Biochemist: The site on this DUF1934 family protein from Mycoplasma nasistruthionis is mostly beta strand, with acids and lysines scattered among threonines and hydrophobic side chains. How does a nanobody cover such a surface while compensating the polar groups it takes out of water?

The target sequence is: MNNKIKFKSVFTTLHDNKQQIIQFDAPLTIEEYPEEGFKQLIFNEPKLNQKNIIELYDNKAIFYTDNTTVELLQEGFGDVTINLTVPNNPNPIVMNWFTKVQEFTVSSNYLNFKYQMYSDKDTEAHTEFDLQIEIYQTEAN

The starting nanobody is: QVQLVESGGGLVQVGGSLRLSCVVSGSGVVIPLIGWYRQAPGKRREMVADITYNGRANYAGSVKGRFTISRDNAKKTSYLQMNNVKPEDTGVYYCRLRTIGGYWGQGTQVTVSS

Predicted structure:
């Protein structure tokens, strides 16, 4: 049995309501950490071949890439850390944003997160995301 | 190469205080989220506290009000201040860097004696 992820993110810049869609299927590795209370969904985004890890809890999810950490909390603001490498600067620039979740669904084979991203918690949201994830299996032939 | 080193463990009397440190090393490393976990003899490892880059802290119910997590981003260090310690706080304390690499320290022993 080969696990696969179907990933679809629709995100809208709220200033001008421009919308973008990222959608792909990829091979998926699932790692269980029952004593720590989470599992990890591990896959590569195929265009950039960028490793992604989604760390899933019942009431939160944390998304990791090489240069980002995105926290989605079922309640309250989550933290976002983005590291930018700048040419001729040995120290990365750290950007800190925030998330606010509007919809949080976690099941065995389906995830849905609707959330907003903020550069400042006291201002209007910058971007809105609708993320749908399906976990499915294919037979090895 | 990322390494995490805990220190500051030892023997402490009930009601006493102890401060643990976790130093993260590695060229260009950033610490978005770091946590402290503990494992008592015969028990599973449990989360004690974690803290985001911006300083937002979360605590397990069993330590809330007694322990304080903090961080110094310039020193790449997290601290766990343990006050009013109880016998059930005895265990090995680990830090965990919560990034795509998923790094753990080797642990530091805390023993609470009456």
């Amino acid at each position: 049995m080969n696990n696969k992820i179907k990933f679809k993110s629709v995100f809208t810049t709220l200033h001008d309501n421009k919308q973008q869609i990222i959608q792909f299927d990829a091979p998926l590795t699932i790692e269980e950490y029952p004593e720590e209370g989470f599992k990890q969904l591990i896959f590569n985004e195929p265009k950039l071949n960028q490793k992604n890890i989604i760390e899933l809890y019942d009431n939160k999810a944390i998304f990791y890439t090489d240069n980002t950490t995105v926290e989605l909390l079922q309640e309250g603001f989550g933290d976002v850390t983005i590291n930018l490498t700048v040419p001729n600067n040995p120290n990365p620039i750290v950007m800190n944003w925030f998330t606010k979740v509007q919809e949080f669904t976690v099941s065995s084979n389906y995830l849905n997160f609707k959330y907003q991203m903020y550069s400042d918690k006291d201002t209007e949201a910058h971007t809105e995301f609708d993320l749908q994830i399906e976990i499915y299996q294919t037979e090895a032939n | 190469q990322v390494q995490l080193v805990e220190s500051g463990g030892g023997l402490v009397q009930v009601g006493g205080s102890l401060r643990l440190s976790c130093v993260v090393s590695g060229s260009g490393v950033v610490i978005p989220l770091i946590g402290w976990y503990r494992q008592a003899p015969g028990k599973r490892r449990e989360m004690v506290a974690d803290i985001t880059y911006n300083g937002r802290a979360n605590y397990a119910g069993s330590v809330k009000g007694r322990f304080t997590i903090s961080r110094d981003n310039a020193k790449k260090t997290s601290y766990l201040q343990m006050n009013n310690v109880k016998p059930e706080d005895t265990g090995v304390y680990y830090c965990r860097l919560r990034t795509i690499g998923g790094y753990w320290g080797q642990g530091t022993q805390v023993t609470v004696s009456s």

Structural biologist: All structures and binding outcomes here are computed, not measured. Numbering runs sequentially along each chain, without an antibody scheme. At the start, the binder's CDR1 lies against target T69, T81, N83 and V94, CDR2 meets target E71, D79 and N96, and CDR3 covers the area around target E55 and Y64.

Biochemist: What does R98N/T99I do in CDR3?

Structural biologist: It comes out behind the starting design in the prediction. Binder R98 had a salt bridge to target E55, a hydrogen bond to Y57 and packing against Y64, while binder T99 only grazed that tyrosine. Asparagine may lack the reach, but the variant has no reliable pose to inspect.

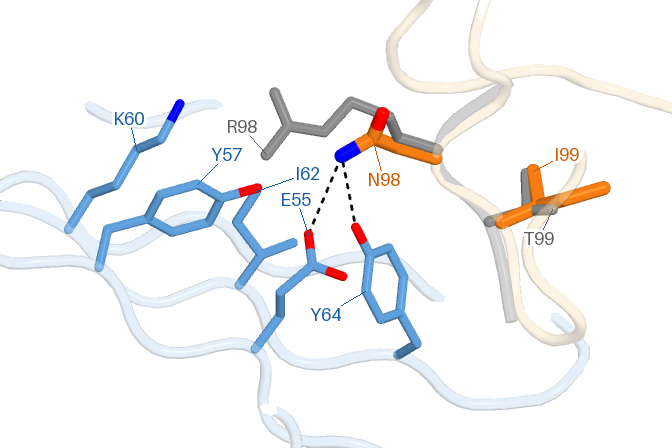
R98N/T99I near target E55, Y57 and Y64, with old side chains gray, new ones orange and target residues blue. Here and below, any dashes link polar atoms that lie close in one sampled model; some don't hold up in repeat predictions, and the text doesn't count them.

Biochemist: And Y53S/N54H, in CDR2?

Structural biologist: The prediction is essentially unchanged, so the starting design remains the current lead. Serine trades the tyrosine's packing on target V94 and N96 for hydrogen bonds to T81 and N96. Histidine keeps contact with target N96 and adds F98. Gains and losses may cancel.

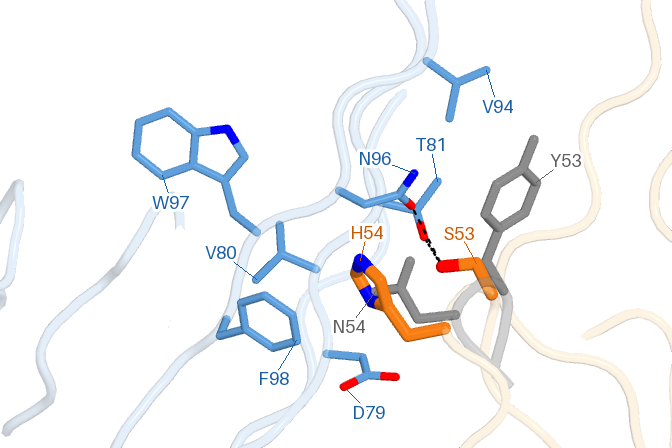
Y53S/N54H beside target T81, V94, N96 and F98.

Biochemist: What about Y53H/R56F in the same loop?

Structural biologist: The calculation strongly disfavors it, and cannot place it with confidence. Binder R56 paired with target E71 and D79, which phenylalanine cannot do. That is a plausible cause, though the binder also gives up Y53.

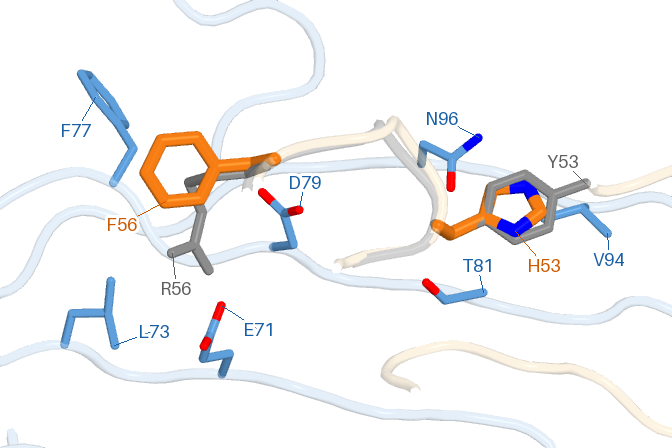
Y53H/R56F laid onto the earlier design's pose, near target E71, D79, V94 and N96.

Biochemist: How does R98K/T99N fare?

Structural biologist: It comes out far ahead in the prediction and becomes the current lead. Lysine keeps the contacts with target Y57 and Y64 and still sits near the like-charged K60, but lacks the E55 salt bridge in this model. Binder N99 only brushes target Y64, and framework Y37 gains contact with target E36. These modest shifts do not readily explain so large a gain.

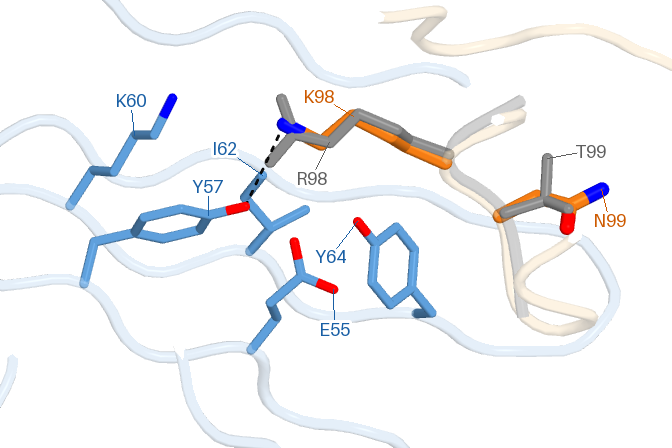
R98K/T99N among target E55, Y57, K60 and Y64.

Biochemist: What happens with G28T/N54R, spanning CDR1 and CDR2?

Structural biologist: The modelled interface deteriorates sharply. Arginine lies against target N96 and F98, threonine remains as peripheral as the glycine, and binder V30 loses target N83. Either mutation could be responsible.

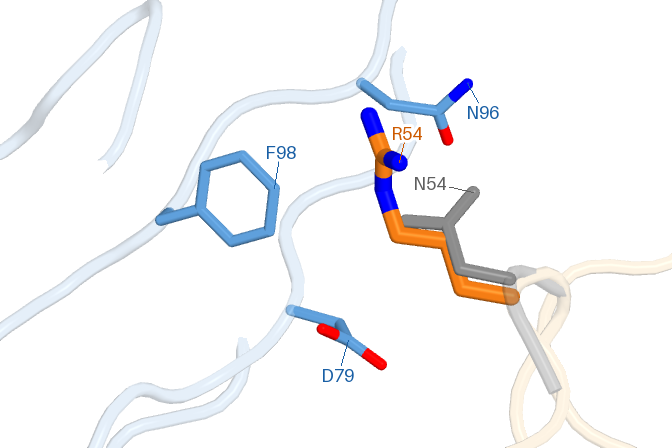
N54R with target D79, N96 and F98.

Biochemist: And D50N/R96Q, in CDR2 and CDR3?

Structural biologist: That design is far less likely to bind, by the model, and finds no dependable pose. Binder D50 paired with target K60, while binder R96 paired with target E55 and rested on F38. Neutral amides cannot form salt bridges, suggesting that at least one of these charges matters.

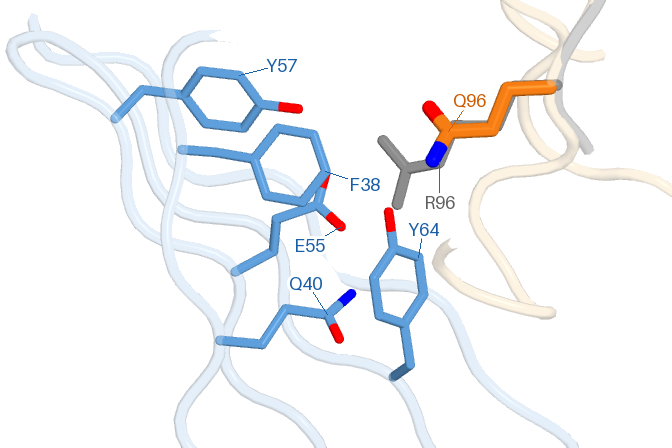
R96Q overlaid on the earlier design's pose, near target F38 and E55.

Biochemist: What does N54S do alone?

Structural biologist: It is predicted to be helpful and joins the current lead. Asparagine rested on target N96. Serine hydrogen-bonds to target D79 through both side chain and backbone, and touches F98. Binder Y53 gains a backbone bond to target D79 and packing on T81, although binder T52 and R56 lose their bonds to that aspartate. The smaller residue may let the loop settle against the strand.

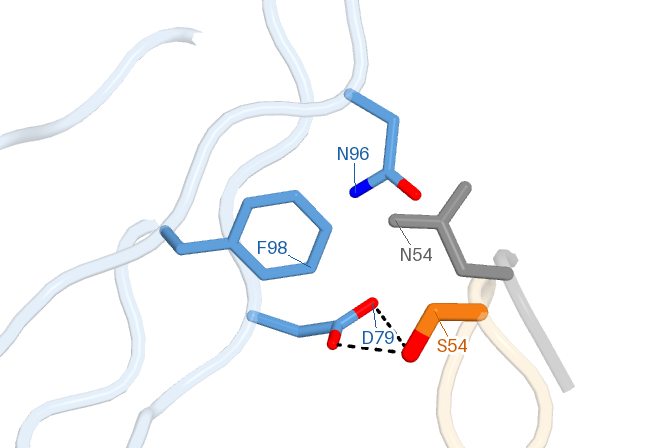
N54S with target D79, N96 and F98.

Biochemist: How about G28L/L33M in CDR1?

Structural biologist: It falls far behind in the prediction. The new leucine reaches target N83, while methionine stays marginal. Binder V29 gains contacts, but V30 shifts from target N83 and P92 to T81, and binder P32 leaves target T69. The rearrangement seems to cost more than it supplies.

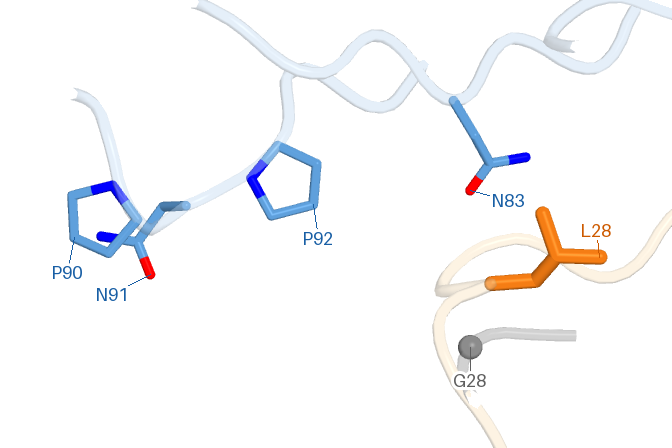
G28L near target N83, P90, N91 and P92.

Biochemist: And I100E in CDR3?

Structural biologist: It is predicted to be very harmful. Isoleucine nestled against target K51, I53, Y64 and T65, whereas glutamate hardly engages the patch. A carboxylate probably suits neither that largely nonpolar packing nor the nearby target D66.

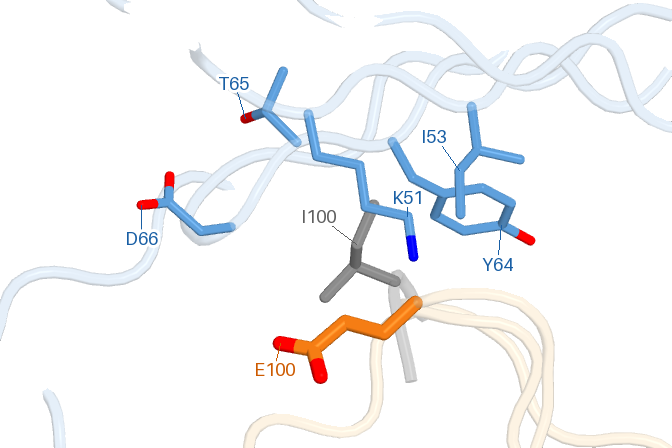
I100E beside target K51, I53, Y64, T65 and D66.

Biochemist: What comes of K98D/I100A?

Structural biologist: Binding becomes much less likely, by the model, with no trustworthy pose. Binder K98 does pair with target E55 in the current lead, so aspartate could be repelled there. Alanine also removes most of the side chain that covered target I53 and Y64. The effects cannot be separated.

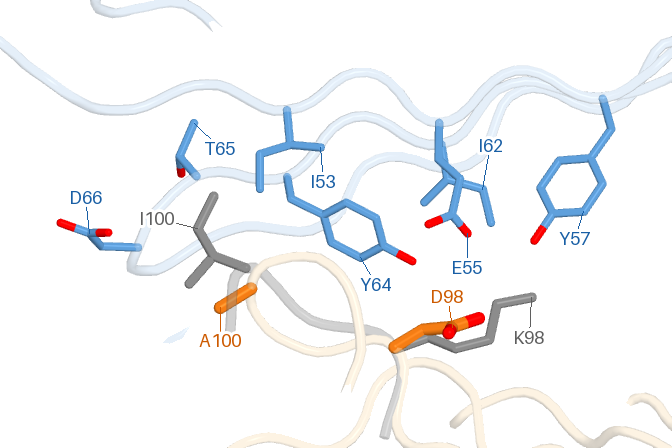
K98D/I100A near target I53, E55, Y57 and Y64.

Biochemist: What about P32V in CDR1?

Structural biologist: The calculation heavily disfavors it. Valine touches target T69 and T81 as proline did, but binder V30 loses target N83, and binder Y53 loses its backbone bond to target D79. Proline's ring restricts the backbone, so it may be holding a useful loop shape.

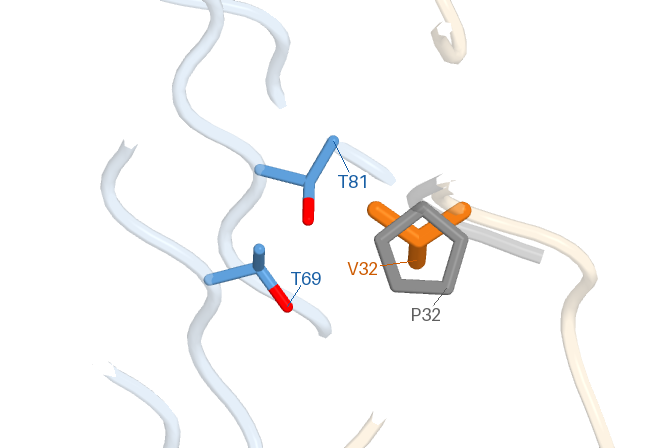
P32V against target T69 and T81.

Biochemist: And G28Y/R56T?

Structural biologist: The modelled interface deteriorates greatly. Tyrosine reaches target P90, but threonine makes no lasting contact where arginine paired with target E71. Binder Y53 and S54 also lose their backbone bonds to target D79. The arginine may help anchor CDR2, though this pair does not isolate its role.

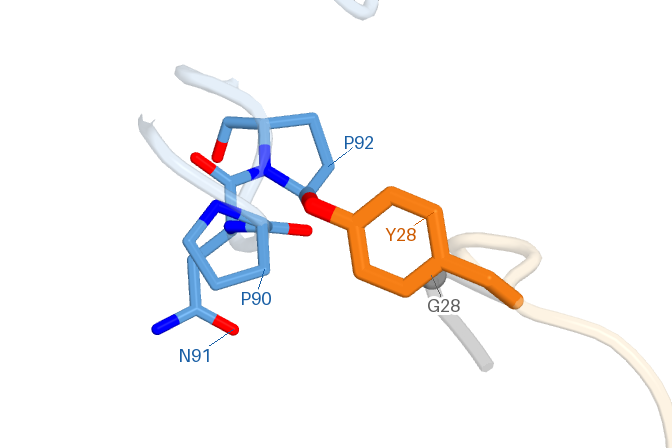
G28Y beside target P90, N91 and P92.

Biochemist: How does P32I/N99K compare?

Structural biologist: It trails the current lead by a wide margin in the prediction. Isoleucine still meets target T69 and T81, and lysine, like asparagine, only skims Y64. Binder Y53 loses its hold on target D79 and T81. This resembles the valine result, although the lysine could contribute.

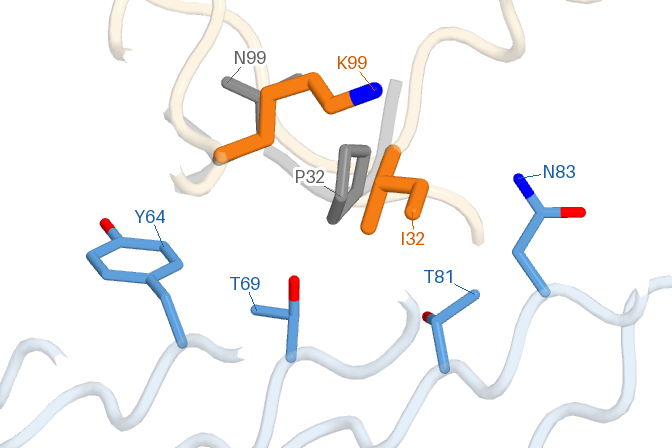
P32I/N99K with target Y64, T69 and T81.

Biochemist: What does V30T/S54Y do?

Structural biologist: It is predicted to do considerable harm. Threonine adds a hydrogen bond to target N83 but gives up V94. Tyrosine lies along target V94, M95 and N96, bonding to the V94 backbone, while the serine's bonds to D79 disappear. Binder Y53 also loses contacts, so the bulky ring may displace CDR2.

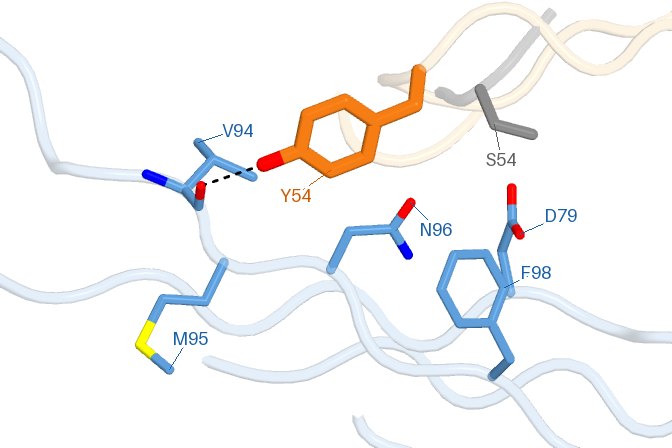
S54Y among target D79, V94, M95 and N96.

Biochemist: And P32N?

Structural biologist: By the model, it is much less likely to bind. Asparagine retains the packing on target T69 and T81 and adds a hydrogen bond to T69. However, bonds from binder Y53 to target D79 and from binder K98 to target Y57 vanish, again suggesting a structural role for proline.

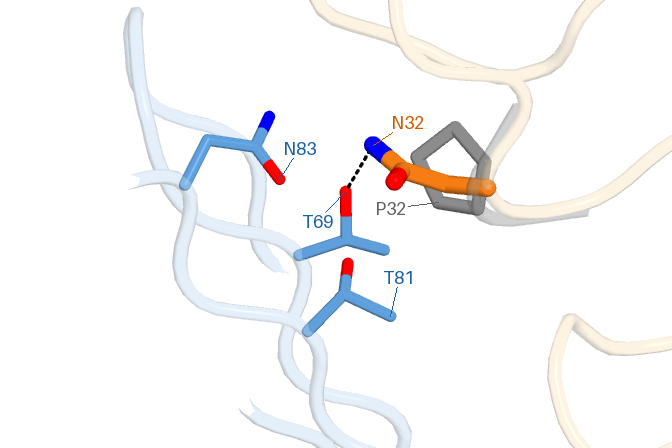
P32N near target T69, T81 and N83.

Biochemist: What happens with Y53L/K98M?

Structural biologist: The modelled interface improves, making this the current lead. Leucine keeps the packing on target T81 and N96, without the tyrosine's V94 contact or backbone bond to D79. Methionine stays on target Y64 and gives up the bonds to E55 and Y57, but removes a positive charge beside K60. Binder T52 and R56 regain their bonds to target D79, and binder S54 adds a backbone bond to target N96. Reduced repulsion, a better seated CDR2, or both could explain the gain.

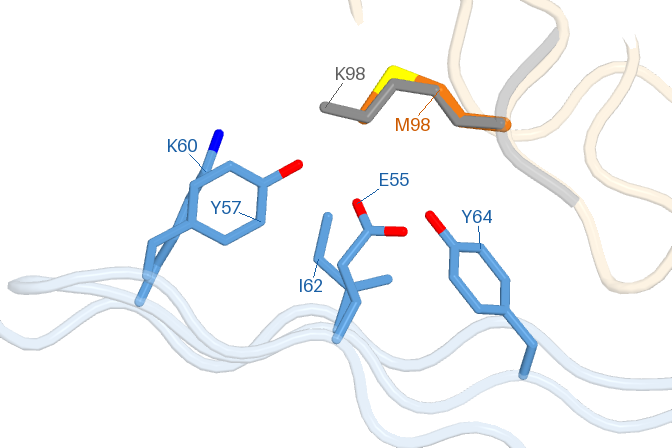
K98M among target E55, Y57, K60 and Y64.

Biochemist: And S54N/M98R, restoring two starting residues?

Structural biologist: It comes out far behind in the prediction. Arginine recovers the bonds to target E55 and Y57, but returns a positive charge beside K60. Asparagine hydrogen-bonds to target D79 without the serine's backbone bonds, and binder D50 loses its salt bridge to target K60. Both reversions may contribute.

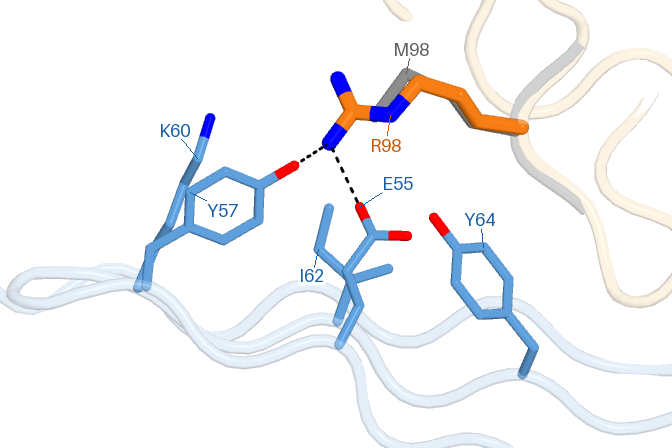
M98R among target E55, Y57, K60 and Y64.

Biochemist: How does P32Y fare?

Structural biologist: It is strongly disfavored by the calculation. Tyrosine keeps target T69 and T81 and adds a hydrogen bond to N83, but binder V30 loses that asparagine. Binder L53 leaves target N96, and binder S54 loses its backbone bond to target D79. The local gain apparently unsettles both loops.

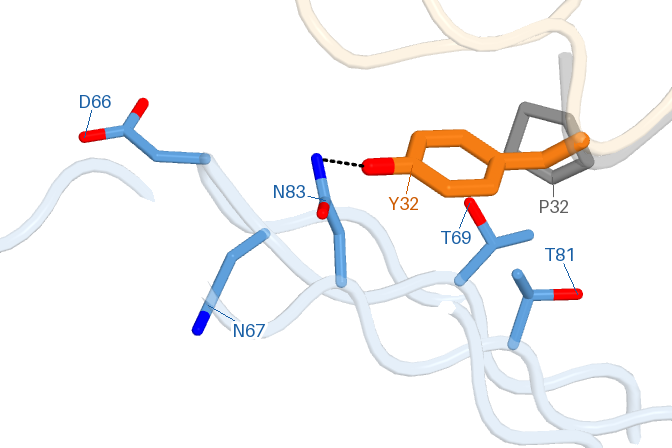
P32Y near target T69, T81 and N83.

Biochemist: Which design is best overall?

Structural biologist: The one carrying Y53L/N54S/R98M/T99N relative to the start. It is far ahead of the starting design in the prediction, and its interface is modelled with confidence.

Its sequence is: QVQLVESGGGLVQVGGSLRLSCVVSGSGVVIPLIGWYRQAPGKRREMVADITLSGRANYAGSVKGRFTISRDNAKKTSYLQMNNVKPEDTGVYYCRLMNIGGYWGQGTQVTVSS

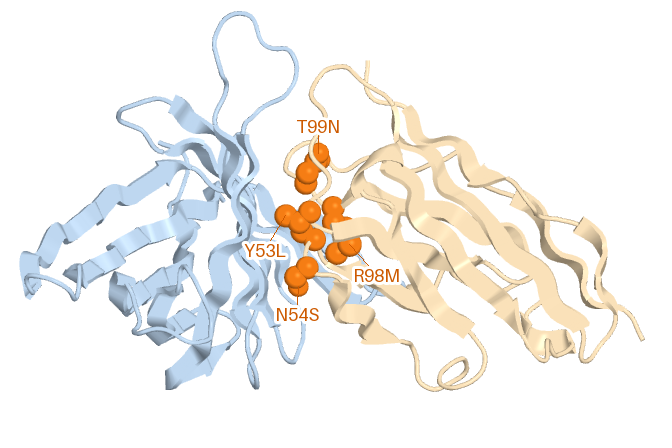
The final complex, with the target pale blue, the binder pale orange and side chains that differ from the start as orange spheres.

Biochemist: So what does this target want from a binder?

Structural biologist: The predictions favor nonpolar packing alongside matched charges. Binder I100 and M98 cover the area around target Y64, while binder V30, P32 and L53 lie across target T69, T81, N83, V94 and N96. A small hydrogen-bonding serine at binder position 54 suits target D79. Binder R56 pairs with target E71 and D79, binder D50 with target K60, binder R96 with target E55, and framework R44 and R45 with target E35 and E36.

On the binder, the predictions argue most directly against replacing P32 or putting glutamate at position 100. They also disfavor enlarging G28, placing arginine or tyrosine at 54, and neutralizing D50, R56 or R96, though that evidence comes from paired mutations. Above all, they favor keeping CDR2 seated against target D79 over adding a local contact that disturbs it.